Minibinder variants against a bacterial Stage 0 sporulation protein A homolog

Target, Stage 0 sporulation protein A homolog: MIKVLLVDDQDILLEGLKLILGKEEGIKICGTAGNGKKAYEACKWNRPHVILMDIKMPMVNGVEATKMIKKDFPDVKVIVLTTFNDDEYIYDALKNGASGYLLKDASPSEIAAAVRTVHNGGALIQSEIAVKVINKFSELAQSNPKSHRDSRAELLTEREIEICRLLAEGKNNKEISDMLYLSEGTVKNHITKILVKLDLRDRTQLAVFTIKNNL

Starting binder: GLSMDEKIRKFVREELKKVKSKEDMEEFAEKKEKFLKENEKLFLEMEPDTRLMYALSFMVVLKDLEKKLGLKDLKSIRKAVEFVKEQFDIVKQ

Structure prediction before any mutation:
Amino acid sequence: MIKVLLVDDQDILLEGLKLILGKEEGIKICGTAGNGKKAYEACKWNRPHVILMDIKMPMVNGVEATKMIKKDFPDVKVIVLTTFNDDEYIYDALKNGASGYLLKDASPSEIAAAVRTVHNGGALIQSEIAVKVINKFSELAQSNPKSHRDSRAELLTEREIEICRLLAEGKNNKEISDMLYLSEGTVKNHITKILVKLDLRDRTQLAVFTIKNNL
Amino acid sequence: GLSMDEKIRKFVREELKKVKSKEDMEEFAEKKEKFLKENEKLFLEMEPDTRLMYALSFMVVLKDLEKKLGLKDLKSIRKAVEFVKEQFDIVKQ
């Protein structure tokens, strides 16, 4: 028996989902909540296995509610219900621990299947949502360089990163050597080794790599 | 042919993106009524629970658009609520 909490600020939607899902074998509606704060409180008393969570709610929205719930009740699974045009919340809900996403136009059988899949440890994302999730991840990777860092940057030591930073600032080998208390020959050798590690052709490419990857 | 489920989802996704004003919402409501009349046999062959879910979906999407556009007291919203209540009564029987 899977206990499901329904969370939406629209009473008539809650009544409809309760009626529809209450007929599903092996699913029990253990409660409803009108906002994210009440959903969090319901986790204490109703002990749900799965939450169907609306995103757009006043005061505490579904993304914030997911974060709060997953922090204190990590075994509770959250499926987000969203409308076709709510792209801005999808990434944040996944980041906050949502296990699945559905459009509100999902059929009763699709909602029930999602509940069962998520309860059994799976994740369910409809194909229409999957495309939006992929596009959003691509946008965020481009706008947050640290999260989309070239894996080759992990090959650099702390000293090598310091040299890259000064090089990207336009410092020559003498200036770098003075600032790091190294000989010019040692700086030159480090730069040569860094170029090999990163498979880069010259100093200019290294400066570009440093800036592009926010070293 | 497409199933009624597929026809409804296609209609909603294609027509809803065109709605950007009060006039567009009224036009959408008229197109929805025409769509359901043209597909009445297929719609009535759906399970009552499935019809209720689609009625709720129409209502929710329209209410979200009303809020986004800063509109109030739309006839199309009242009609969507009435349609939901009609489907609710059918399911409860």

All structures and binding outcomes described here are computed predictions, not measurements.

1. Problem: What does D49A, in binder helix 3, do? Solution: Predicted binding is about the same, so the starting design stays. D49 forms a salt bridge with target K23, whereas alanine only grazes target I20 and P108. That charge pair seems dispensable.

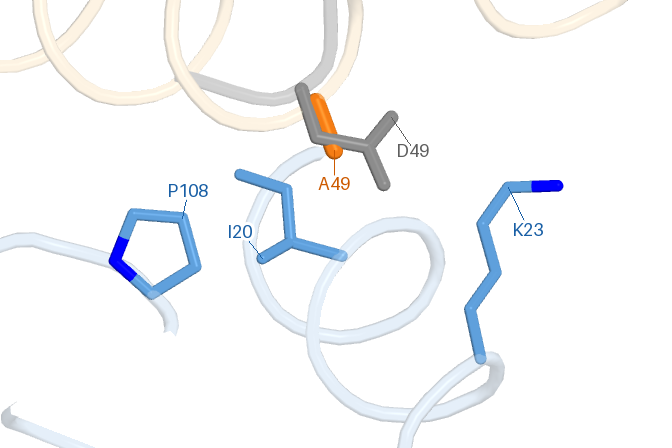
D49A beside target I20, K23 and P108, with the old side chain gray, the new one orange and target residues blue. Here and below, any dashes link polar atoms that lie close in one sampled model; a bond that most other predictions lack is treated as absent in the text.

2. Problem: How does L56T, in the same helix, fare? Solution: It is predicted to bind far worse and is dropped. L56 rests against target L13 and G16, while the variant cannot be placed reliably. Short, polar threonine probably covers this nonpolar surface poorly.

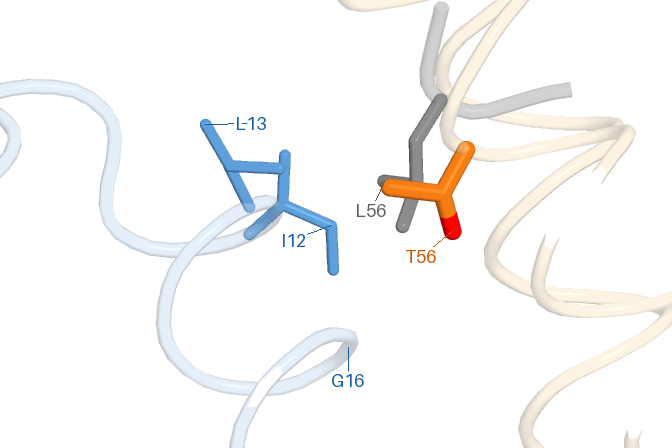
L56T with target I12, L13 and G16.

3. Problem: What follows from K63V, farther along helix 3? Solution: The variant is predicted to bind worse, so lysine stays. K63 only brushes target Q10, and valine leaves the binder's placement uncertain. So slight a contact does not explain the loss.

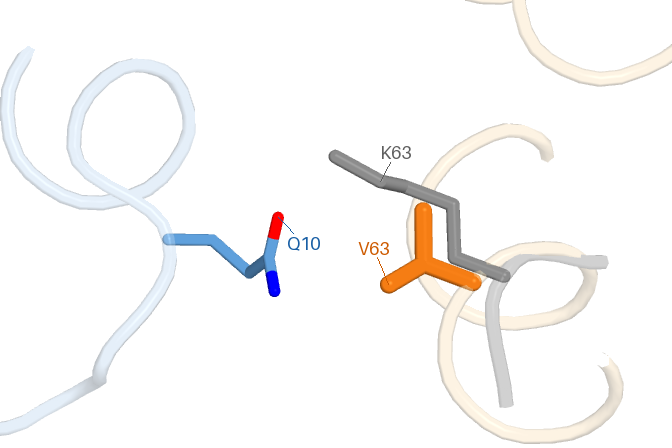
K63V near target Q10.

4. Problem: What happens with F88M, in binder helix 4? Solution: It is predicted to bind far better and becomes the best design so far. Methionine keeps the ring's contacts with target I12, E15 and L19 but gives up G16. Binder L52 now reaches target G16 and L19, and binder K85 meets target I12, although binder V91 leaves L19. A slimmer, flexible side chain may let its neighbors settle against the target helix.

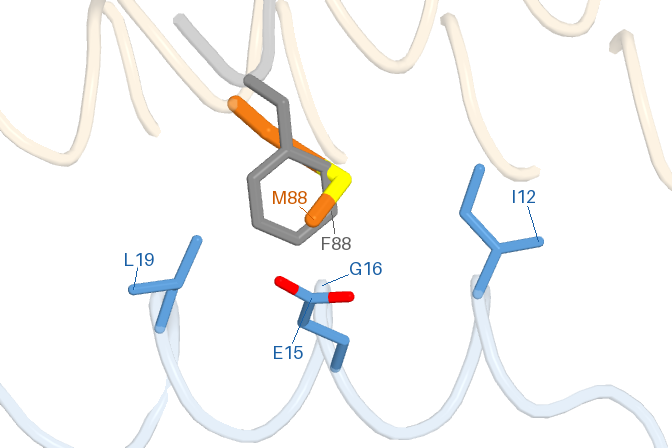
F88M with target I12, E15, G16 and L19.

5. Problem: With M88 in place, does V60T in helix 3 matter? Solution: Predicted binding is essentially unchanged, and valine is retained. Threonine trades a contact with target L13 for one with K104, while binder K67 gains a salt bridge to target D9. These changes may offset each other.

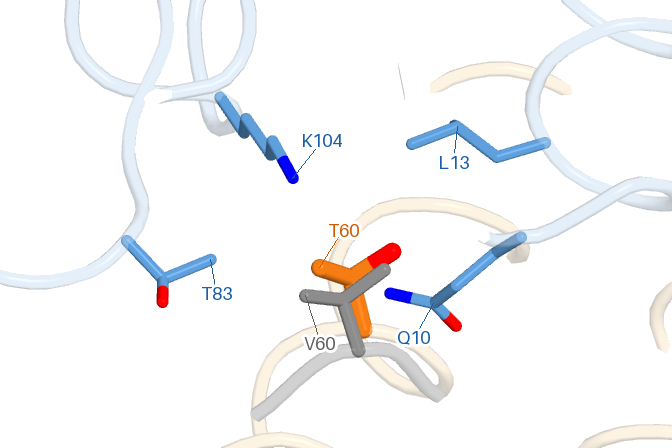
V60T among target Q10, L13, T83 and K104.

6. Problem: How does D49E compare with the best design so far? Solution: It is predicted to bind better and is carried forward with F88M. Glutamate preserves the salt bridge to target K23 and adds packing against I20 and K23, though binder R13 stops packing against target E128. Since alanine made little difference earlier, the gain probably reflects reach more than charge.

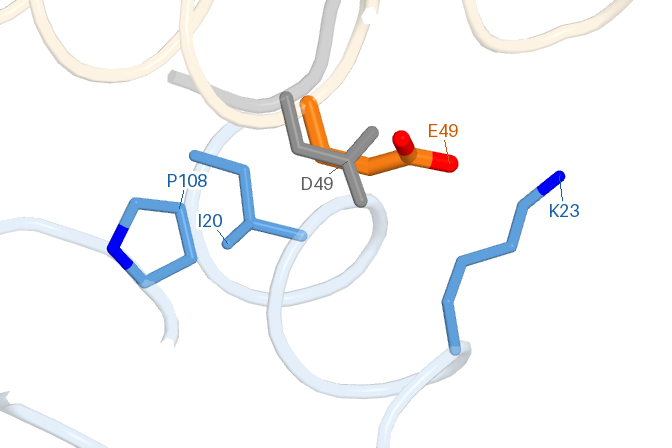
D49E with target I20, K23 and P108.

7. Problem: What is the effect of R13F, in binder helix 1? Solution: This variant is predicted to bind worse and is set aside. Arginine forms salt bridges with target D105 and E128, whereas phenylalanine finds no lasting partner. Binder R9 also loses its hydrogen bond to the D105 backbone. An uncharged ring appears ill suited to this acidic patch.

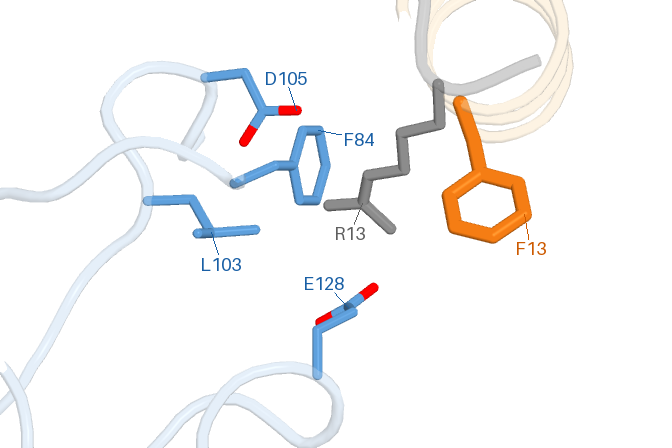
R13F near target F84, L103, D105 and E128.

8. Problem: What does L52H+M88I, spanning helices 3 and 4, do? Solution: The pair is predicted to bind far worse and is discarded. L52 lies against target G16, L19 and I20, and M88 against target E15 and L19. The variant has no dependable bound arrangement. Polar histidine or branched isoleucine could disturb this shared patch, but their effects cannot be separated.

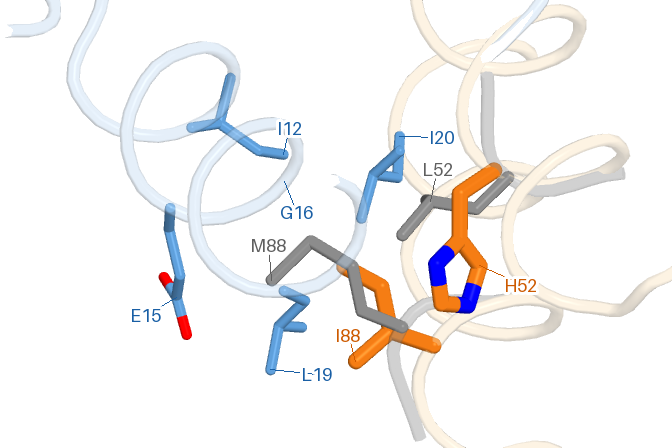
L52H+M88I laid onto the earlier design's pose, with target I12, E15, G16, L19 and I20.

9. Problem: How about R9F+L52A, in helices 1 and 3? Solution: Predicted binding is far worse, and neither mutation is kept. Phenylalanine touches target D105 and A106 but forfeits arginine's salt bridge to target E110 and hydrogen bond to the D105 backbone. Alanine retains target I20 while losing G16 and L19. Either loss could matter, and new packing elsewhere, including binder K17 against target F84, apparently fails to compensate.

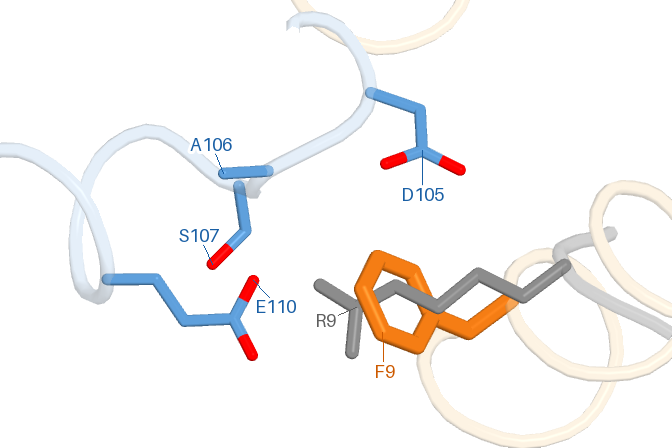
R9F with target D105, A106, S107 and E110.

10. Problem: What comes of M53V+D64G, both in helix 3? Solution: The variant is predicted to bind far worse and is dropped. M53 nestles among target L17, I20, K104, P108 and I111, while D64 hydrogen-bonds to target T83 near the like-charged D86. No trustworthy complex emerges after the change. Valine may underfill the pocket, or glycine may loosen the helix.

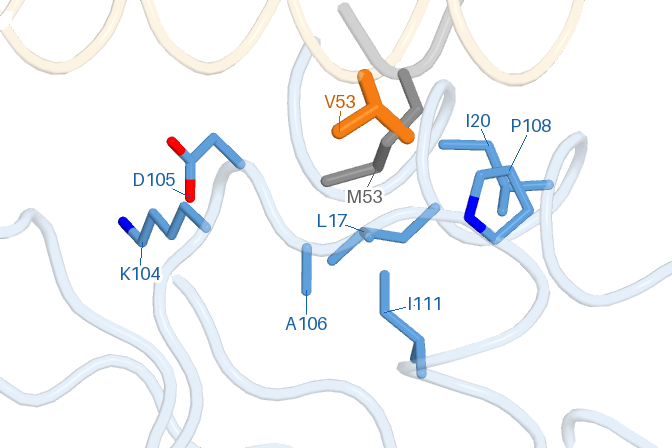
M53V amid target L17, I20, K104, P108 and I111.

11. Problem: How does R13N+D64H turn out? Solution: It is predicted to bind far worse, so the best design so far stands. Asparagine loses the salt bridges to target D105 and E128, and binder R9 again releases the D105 backbone. Histidine hydrogen-bonds to target N85 in place of T83. Losing arginine plausibly contributes, as with R13F, but each mutation's share is unknown.

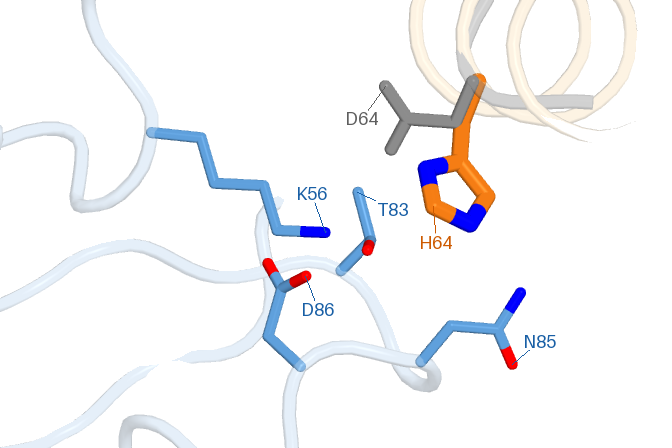
D64H near target K56, T83, N85 and D86.

12. Problem: What does M53L do on its own? Solution: Far worse binding is predicted, and methionine stays. Leucine keeps target I20, P108 and I111 and adds S107, but loses L17 and K104. The salt bridge from binder R13 to target D105 also disappears. The pocket seems to need methionine's long, unbranched shape as well as its nonpolar character.

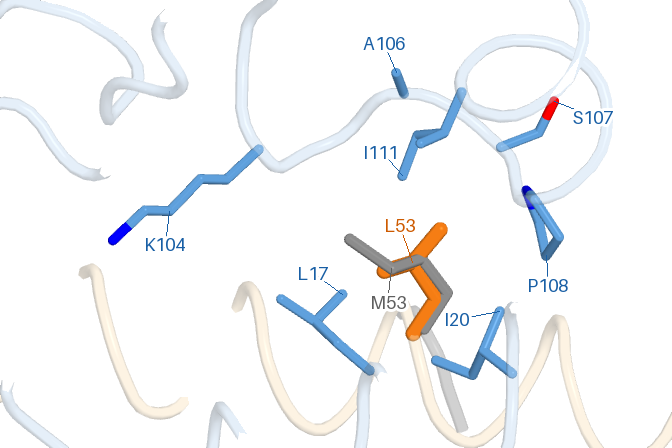
M53L with target L17, I20, K104, S107, P108 and I111.

13. Problem: What changes with R9Y? Solution: It is predicted to bind worse and is not adopted. Tyrosine leans on target E128, abandoning arginine's links to target E110 and the D105 backbone. Aromatic packing seems a poor substitute for these polar bonds.

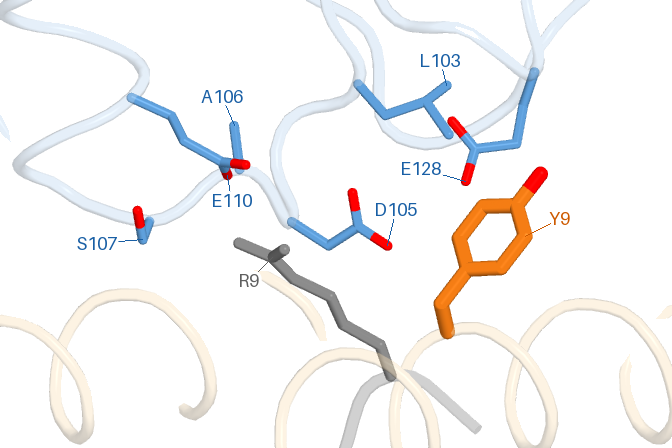
R9Y near target D105, A106, E110 and E128.

14. Problem: How does L56Y fare? Solution: The mutant is predicted to bind far worse, so leucine remains. Its fit against target L13 and G16 gives way to an uncertain placement. Tyrosine may be too bulky where threonine was too short, and both bring a hydroxyl to a nonpolar site.

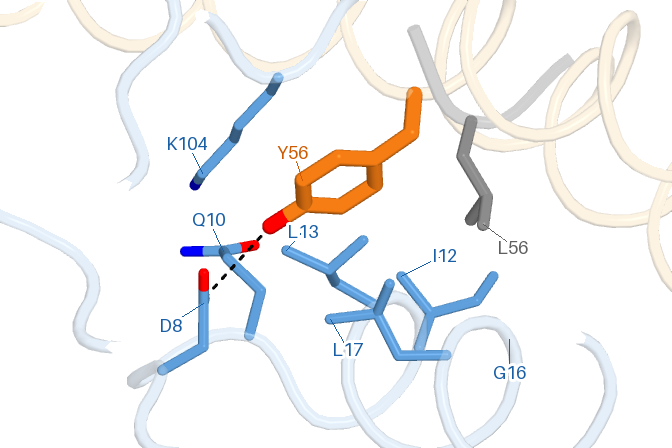
L56Y among target Q10, I12, L13, G16 and L17.

15. Problem: What results from Y54R+S57N, in helix 3? Solution: The pair is predicted to bind far better, and both are kept. Y54 scarcely reaches target D105, whereas arginine packs against it and hydrogen-bonds to the backbone of target D105 and A106. Asparagine touches D105 as serine did, and binder V60 loses contact with target K104. The new hydrogen bonds are a plausible cause, though neither mutation is tested alone.

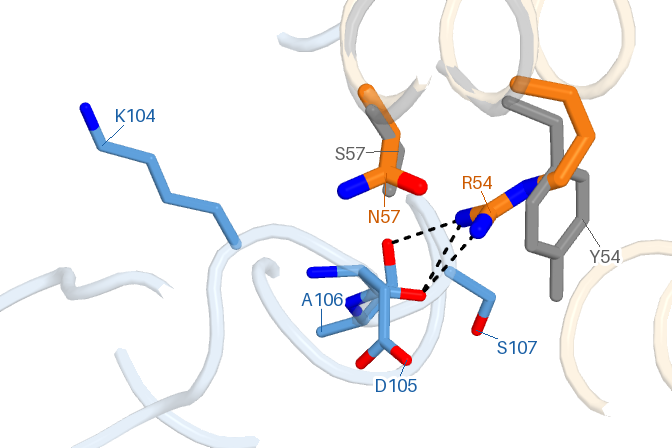
Y54R+S57N with target K104, D105, A106 and S107.

The best design overall carries D49E+Y54R+S57N+F88M and is predicted to bind far better than the start, with a confidently modelled interface.

Final binder: GLSMDEKIRKFVREELKKVKSKEDMEEFAEKKEKFLKENEKLFLEMEPETRLMRALNFMVVLKDLEKKLGLKDLKSIRKAVEFVKEQMDIVKQ

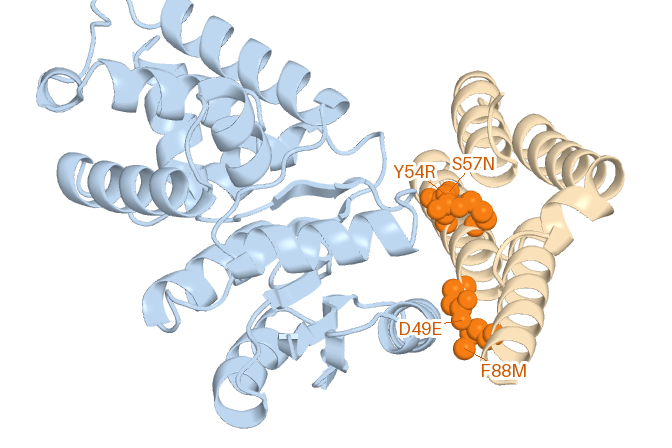
The final complex, with the target pale blue, the binder pale orange and side chains that differ from the start as orange spheres.

The predictions favor closely fitted nonpolar side chains along the target helix bearing I12, L13, G16, L19 and I20. Binder L52, M53 and L56 form the center, with methionine preferred over phenylalanine at 88 and glutamate's reach useful at 49. Around target D105, E110 and E128, they favor binder arginines at 9 and 13, together with the R54 and N57 pair, supplying salt bridges and hydrogen bonds to the loop backbone.

They argue against aromatic rings at binder positions 9 and 13, branched replacements for M53, threonine or tyrosine at 56, and valine at 63. Changes to binder L52 and D64 also merit caution, although that evidence comes only from paired mutations.